# Mutating a nanobody against an MmcQ/YjbR family protein

The target is an MmcQ/YjbR family DNA-binding protein from a Patescibacteria bacterium.

Target sequence: MTLTSLIDYAMDRPGSSQDFPFDQETMVIRVGGKIFLLTNVTRWQDGEAHVNLKCDPARAIQLHEAFSSITPGYHMNKKHWNTVLVDEGELSDDEIFAMVDDSYRLVADSLTKKLKTELGMV

Starting nanobody (VHH): QVQLQESGGGLVQAGGSLRLSCAASGRGFTIAQAGWFRQAPGTEREFVAAIKASDGSTYYADSVKGRFTISIDKAKNTVYLQMNSLKPEDTAVYYCAALIEEPDGLLDIYWGQGTQVTVSS

In silico complex, binder last:
Amino acid sequence: MTLTSLIDYAMDRPGSSQDFPFDQETMVIRVGGKIFLLTNVTRWQDGEAHVNLKCDPARAIQLHEAFSSITPGYHMNKKHWNTVLVDEGELSDDEIFAMVDDSYRLVADSLTKKLKTELGMV
Amino acid sequence: QVQLQESGGGLVQAGGSLRLSCAASGRGFTIAQAGWFRQAPGTEREFVAAIKASDGSTYYADSVKGRFTISIDKAKNTVYLQMNSLKPEDTAVYYCAALIEEPDGLLDIYWGQGTQVTVSS
């Protein structure tokens, strides 16, 4: 998996936008202004690529037990966010993309109906 | 829901020091990252410093390295910027920003209103 392929996949989700909130190589991807993906782009060059994704808490427990490459969120409330260690090679690209989809859906579902309509999601 | 409020700005002579504070208020939130930005008249807002709450890692703009120190008091939900050896070119409005996780797990960036720092020669 490359940083470009991750960005392309995530940005294909309806209503997605990307920015660097701290001008420090921390990239976020948002839907309706709310973050569903966070990564340090420099770490991808160093072979320490990881991505932070929102996850249902019950599902997160199952994932932590099944995969050593999925850990509680590094930067945020560990209950709702996972850190996926991309360069460990344990997870396929399709598995990581499925986790991106889940994060997008959880965040998008939290938006008001009006905002979803404005973004073409309903 | 979460609000950030800066304080500690003011007028100071070159070579002096100031300490800025940024208090976060609200219910059930967690600060994941915080930072300081500044904007002088006629310029774009520029990054000054950031801190990751999880491990205390800090990042600084080259123009302030060695003079400014960012820190966080997690118990008070307050972010600090200690500014030493101030120069006239440090004159700007200083804004606090924070990456905040709310109780439902939603994550967003919040901004303060800004505090003026003026460094006279």

Numbering runs sequentially along each chain and follows no antibody scheme. The target's site includes loop residues around Phe22 and Met76, strand residues such as Arg30, Lys34, Ile35, Lys54 and Trp81, and helical Val107 and Ser110.

The starting binder gathers Gln33, Phe37, Phe47, Leu99 and Ile109 around target Phe22, while its CDR3 loop runs past target Ile35 and Trp81. All structures and changes in binding here come from computation, and none is measured. Each variant is built on the template, meaning the best design so far.

## 1. Positions 33 and 108

The binder receives methionine in place of Gln33 and glutamate in place of Asp108, and the predicted result is enhanced binding. In CDR1, Met33 rests against target Phe22 as glutamine did, plausibly offering the ring a more hydrophobic partner. In CDR3, Glu108 keeps the salt bridge to target Lys34 but gives up the one to Arg30.

Hydrogen bonds to target Trp81 and Ile35 also disappear, so the contacts do not readily explain the gain. Neither mutation can be credited alone, and both enter the template.

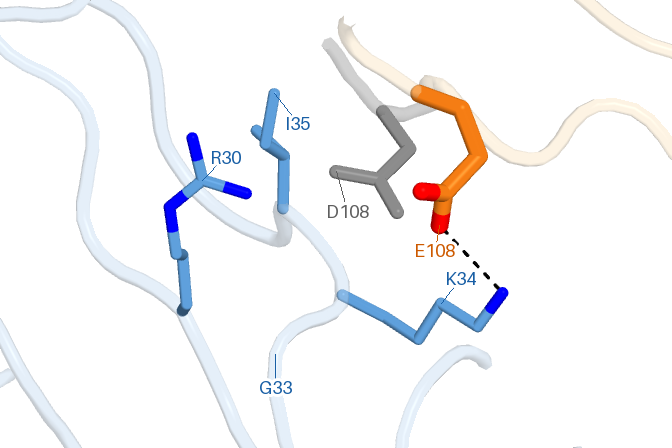
Glutamate (orange) in place of binder Asp108 (gray), with target Arg30, Lys34 and Ile35 (blue). Here and below, any dashes link polar atoms that lie close in one sampled model; the text goes by what most predictions agree on, which may be fewer bonds.

## 2. Positions 99 and 103

The mutant with asparagine in place of Leu99 and leucine in place of Pro103 is expected to bind far less avidly than the template. Within CDR3, Leu99 lies against target Phe22, while Pro103 only grazes target His80. The variant cannot be placed reliably on the target. Lost hydrophobic packing or a loosened loop could be responsible, and neither mutation is kept.

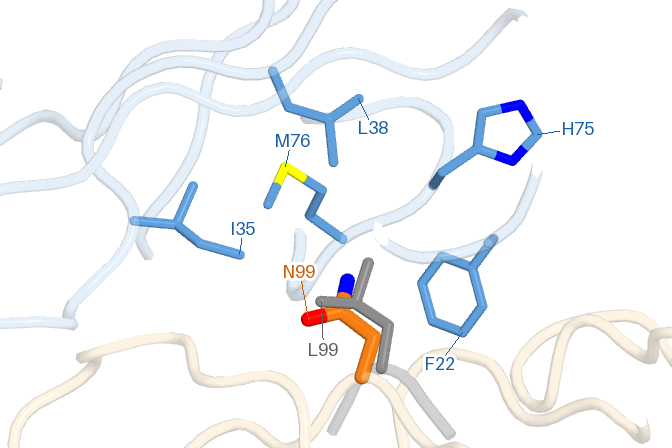
Asparagine in place of binder Leu99, with target Phe22, Ile35 and Leu38.

## 3. Position 105

The variant with leucine in place of Gly105 is predicted to be a much weaker binder than the template. This CDR3 glycine hydrogen-bonds through its backbone to target Lys54 and Trp81, whereas leucine yields no trustworthy bound structure. A bulky side chain may prevent that close approach. Glycine stays.

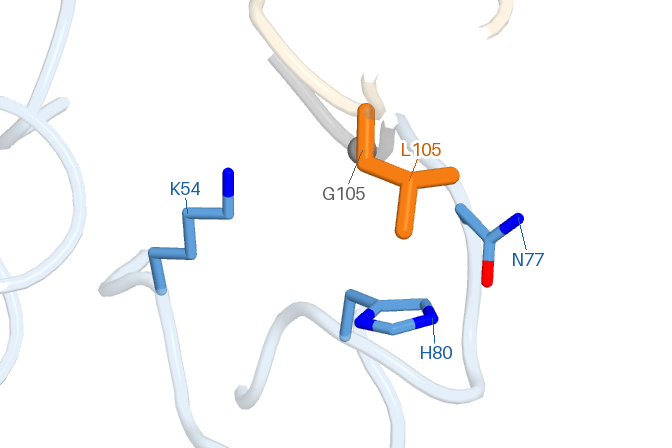
Leucine in place of binder Gly105, with target Lys54, Asn77 and His80.

## 4. Position 105

With glutamine in place of Gly105, the modelled binder appears to bind far less tightly. No dependable arrangement replaces the one in which glycine's backbone meets target Lys54 and Trp81. A flexible polar side chain fares as poorly as leucine, which suggests a problem of space or backbone shape. The template is unchanged.

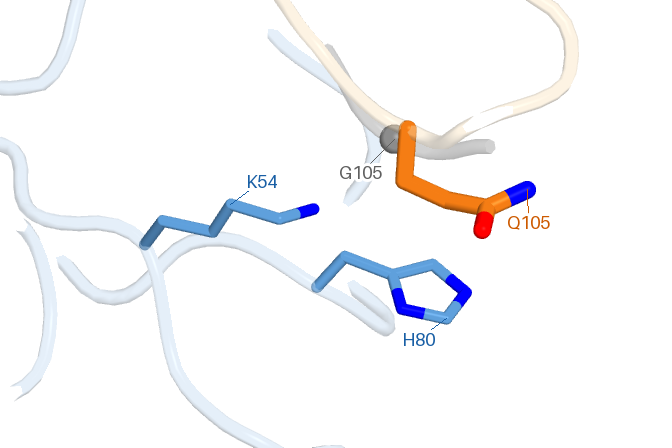
Glutamine in place of binder Gly105, with target Lys54 and His80.

## 5. Position 109

After threonine is put in place of Ile109, the computed affinity is much higher. The CDR3 isoleucine leans on target Pro21 and Ile35, while threonine hydrogen-bonds to target Arg30. Both branch at the beta carbon, but threonine is smaller and carries a hydroxyl, which probably suits a spot beside arginine.

Elsewhere, binder Met33, Ala50 and Tyr59 gain packing with target Thr26, Phe22 and Asp23, respectively. Losses include binder Glu108's salt bridge to target Lys34 and binder Gly105's bond to target Lys54. The benefit may therefore involve a resettling of the whole interface. Thr109 joins the template.

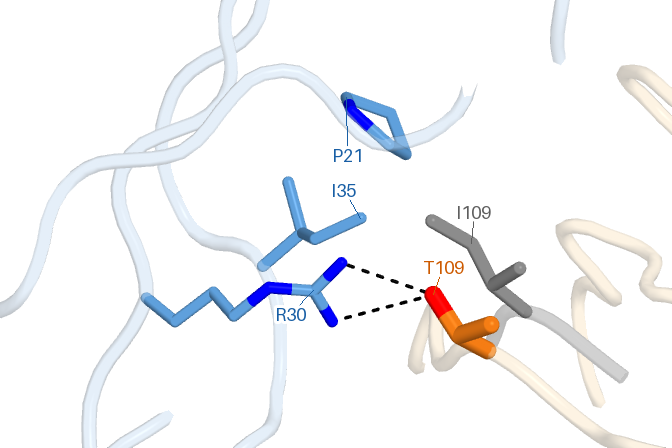
Threonine in place of binder Ile109, with target Pro21, Arg30 and Ile35.

## 6. Position 105

The mutation is asparagine in place of Gly105, and the predicted hold on the target is far looser. Glycine's backbone still bonds to target Trp81 in the template, but the variant's placement is uncertain. Asparagine can often adopt glycine-like backbone angles, so the result hints that the side chain itself is hard to accommodate. It is dropped.

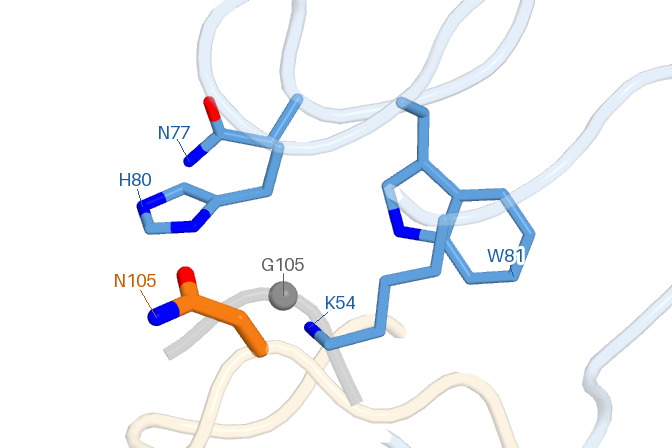
Asparagine in place of binder Gly105, with target Lys54, His80 and Trp81.

## 7. Positions 34 and 107

The binder takes isoleucine in place of Ala34 and tyrosine in place of Leu107, with essentially no net effect on computed binding. CDR1 position 34 only brushes target Phe22 with either side chain. In CDR3, Tyr107 retains leucine's backbone bond to target Ile35 and its packing with Ile35 and Trp81. It also reaches target Met76 and hydrogen-bonds to the backbone of target Asn77.

Salt bridges form to target Lys34, but binder Ser54 loses target His75 and binder Met33 loses target Thr26. These gains and losses may cancel. The template stands.

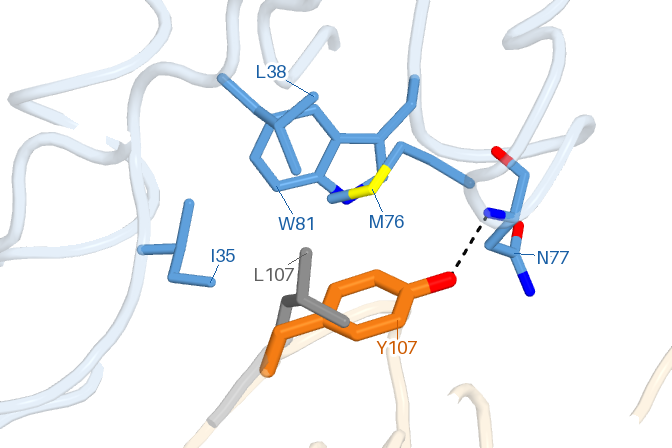
Tyrosine in place of binder Leu107, with target Ile35, Met76, Asn77 and Trp81.

## 8. Position 107

The mutant with isoleucine in place of Leu107 is expected to bind more avidly than the template. Ile107 preserves the backbone bond to target Ile35 and the packing with Ile35 and Trp81, and adds target Met76. Next door, binder Glu108 settles against target Lys34. Moving the branch nearer the backbone seems to fit this hydrophobic patch better without adding bulk. Ile107 is carried forward.

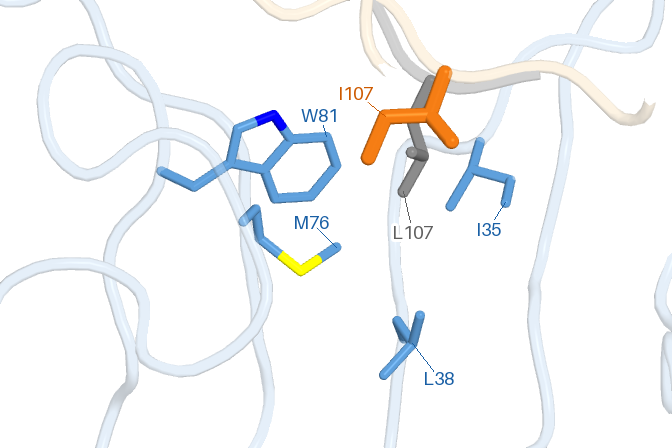
Isoleucine in place of binder Leu107, with target Ile35, Met76 and Trp81.

## 9. Positions 32 and 99

The variant with leucine in place of Ala32 and methionine in place of Leu99 is about equal to the template in predicted binding. In CDR1, alanine scarcely reaches target His75, whereas leucine packs against target Met76. Binder Met99 keeps target Ile35 but trades Pro21 and Phe22 for Leu38. Binder Tyr59 gains a hydrogen bond to target Glu25, and binder Met33 loses target Thr26. The exchanges apparently balance, and neither mutation is adopted.

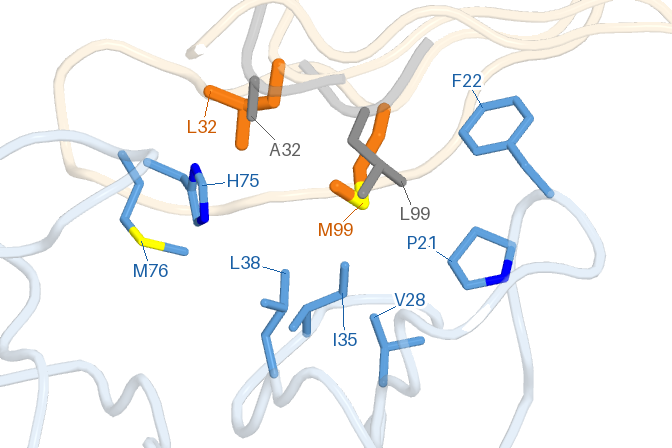
Methionine in place of binder Leu99 and leucine in place of Ala32, with target Phe22, Ile35, Leu38 and Met76.

## 10. Position 99

With only methionine in place of Leu99, the modelled binder appears to bind less tightly. Both side chains touch target Pro21, Phe22 and Ile35, though binder Met33 again loses target Thr26. Flexible methionine may fill this space less snugly than branched leucine. Comparison with variant 9 suggests that binder Leu32 offsets the cost there. Leu99 remains.

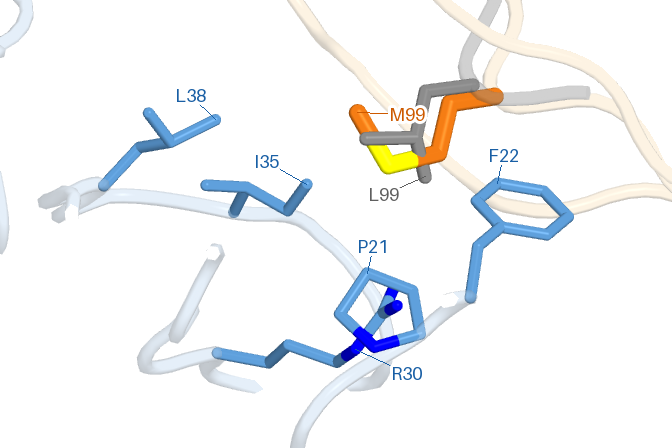
Methionine in place of binder Leu99, with target Pro21, Phe22 and Ile35.

## 11. Position 109

After phenylalanine is put in place of Thr109, the predicted affinity is much lower. The ring lies against target Pro21 and Phe22, and the hydrogen bond to target Arg30 is gone. Other CDR3 residues lose contacts with target Ile35, Met76 and His80, although binder Glu108 regains its salt bridge. Together with variant 5, this points to a preference for a small polar side chain. Thr109 is retained.

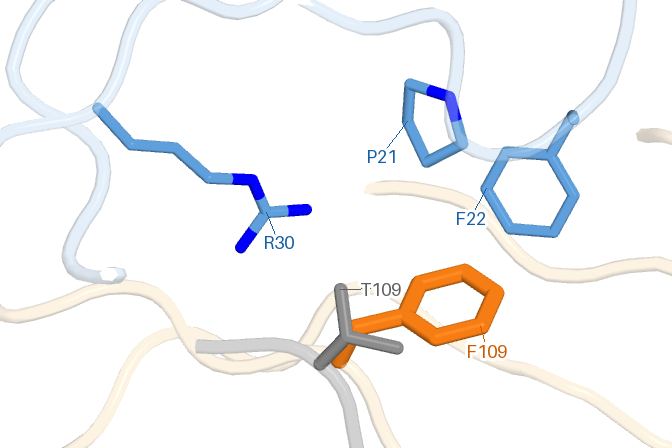
Phenylalanine in place of binder Thr109, with target Pro21, Phe22 and Arg30.

## 12. Position 105

The mutation is aspartate in place of Gly105, and the computed hold is far looser. The template's glycine bonds to target Trp81, while the variant has no credible bound arrangement. A negative charge could in principle pair with nearby target Lys54, yet aspartate fares like the other replacements, again implying a need for glycine's size or flexibility. The template keeps Gly105.

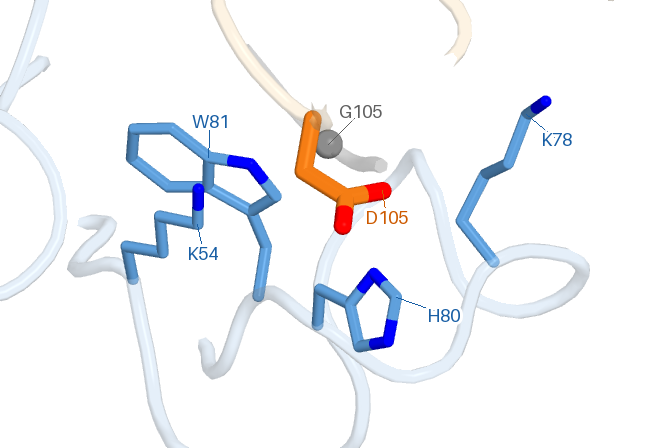
Aspartate in place of binder Gly105, with target Lys54, Lys78, His80 and Trp81.

## 13. Position 50

The binder receives isoleucine in place of Ala50, and the predicted result is severely impaired binding. This CDR2 residue sits against target Phe22 before and after, so the contacts leave the drop unexplained. One possibility is that the larger side chain crowds the space the ring occupies. Alanine stays.

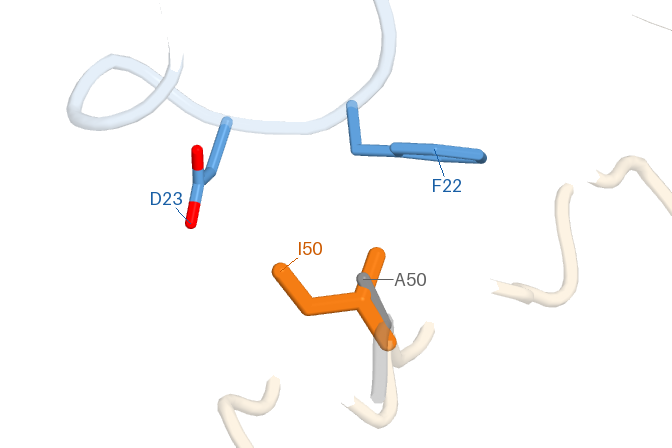
Isoleucine in place of binder Ala50, with target Phe22 and Asp23.

## 14. Positions 32 and 52

The mutant with histidine in place of Ala32 and arginine in place of Lys52 is expected to bind much as the template does. Where alanine only skims target His75, histidine hydrogen-bonds to that residue's backbone and touches target Met76. Binder Glu101 meanwhile loses its packing with Met76, so one contact may simply replace another. CDR2 position 52 remains on the fringe, near target Thr26. Neither mutation is kept.

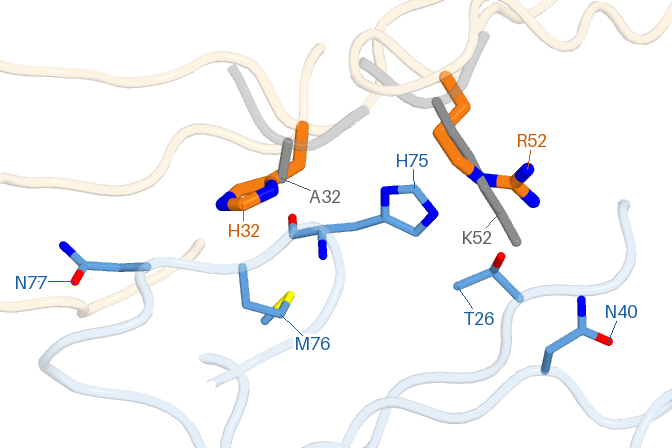
Histidine in place of binder Ala32 and arginine in place of Lys52, with target Thr26, His75 and Met76.

## 15. Position 56

The variant with aspartate in place of Gly56 is essentially no different from the template in predicted binding. Neither residue makes lasting contact with the target from this CDR2 position, which probably explains the tolerance. The template is unchanged.

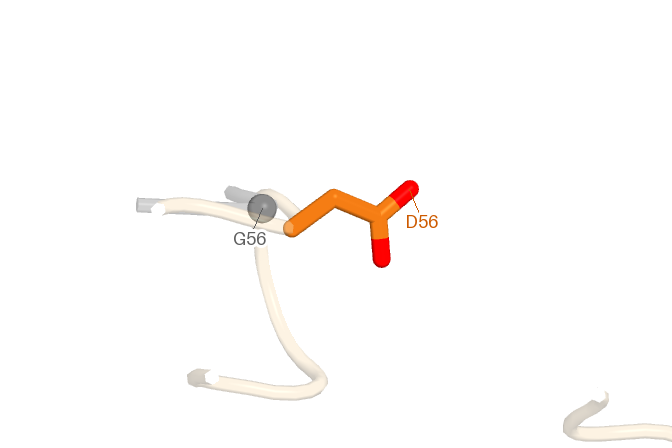
Aspartate in place of binder Gly56, with no target residue near enough to be drawn.

## The resulting design

The best design is variant 8, which carries Met33, Ile107, Glu108 and Thr109 and is predicted to bind far better than the starting nanobody.

Final sequence: QVQLQESGGGLVQAGGSLRLSCAASGRGFTIAMAGWFRQAPGTEREFVAAIKASDGSTYYADSVKGRFTISIDKAKNTVYLQMNSLKPEDTAVYYCAALIEEPDGLIETYWGQGTQVTVSS

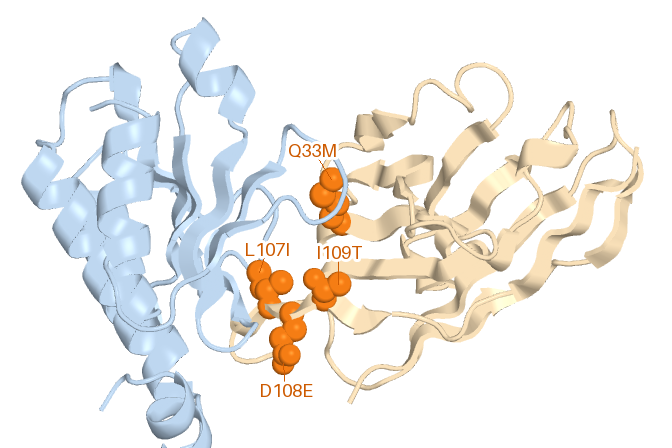
The final complex, with the target pale blue, the binder pale orange and the side chains that differ from the start as orange spheres.

## What this target wants from a binder

The predictions favor a hydrophobic cradle for target Phe22, formed by binder Met33, Phe37, Phe47, Ala50 and Leu99. Within it, they prefer small alanine to isoleucine at position 50, and leucine to methionine at 99.

Along CDR3, they favor glycine at 105, with its backbone bonded to target Trp81, and isoleucine at 107, against target Ile35, Met76 and Trp81. At binder position 109 they favor a small hydrogen-bonding side chain facing target Arg30. Binder Met33 and Glu108 are supported only as a pair.

The computed results argue against adding a side chain at binder position 105, bulk at 50 or a large hydrophobic residue at 109. Variants involving positions 32, 34, 52 and 56 come out about even, some despite new contacts, so a close fit at the central positions appears to matter more than extra reach.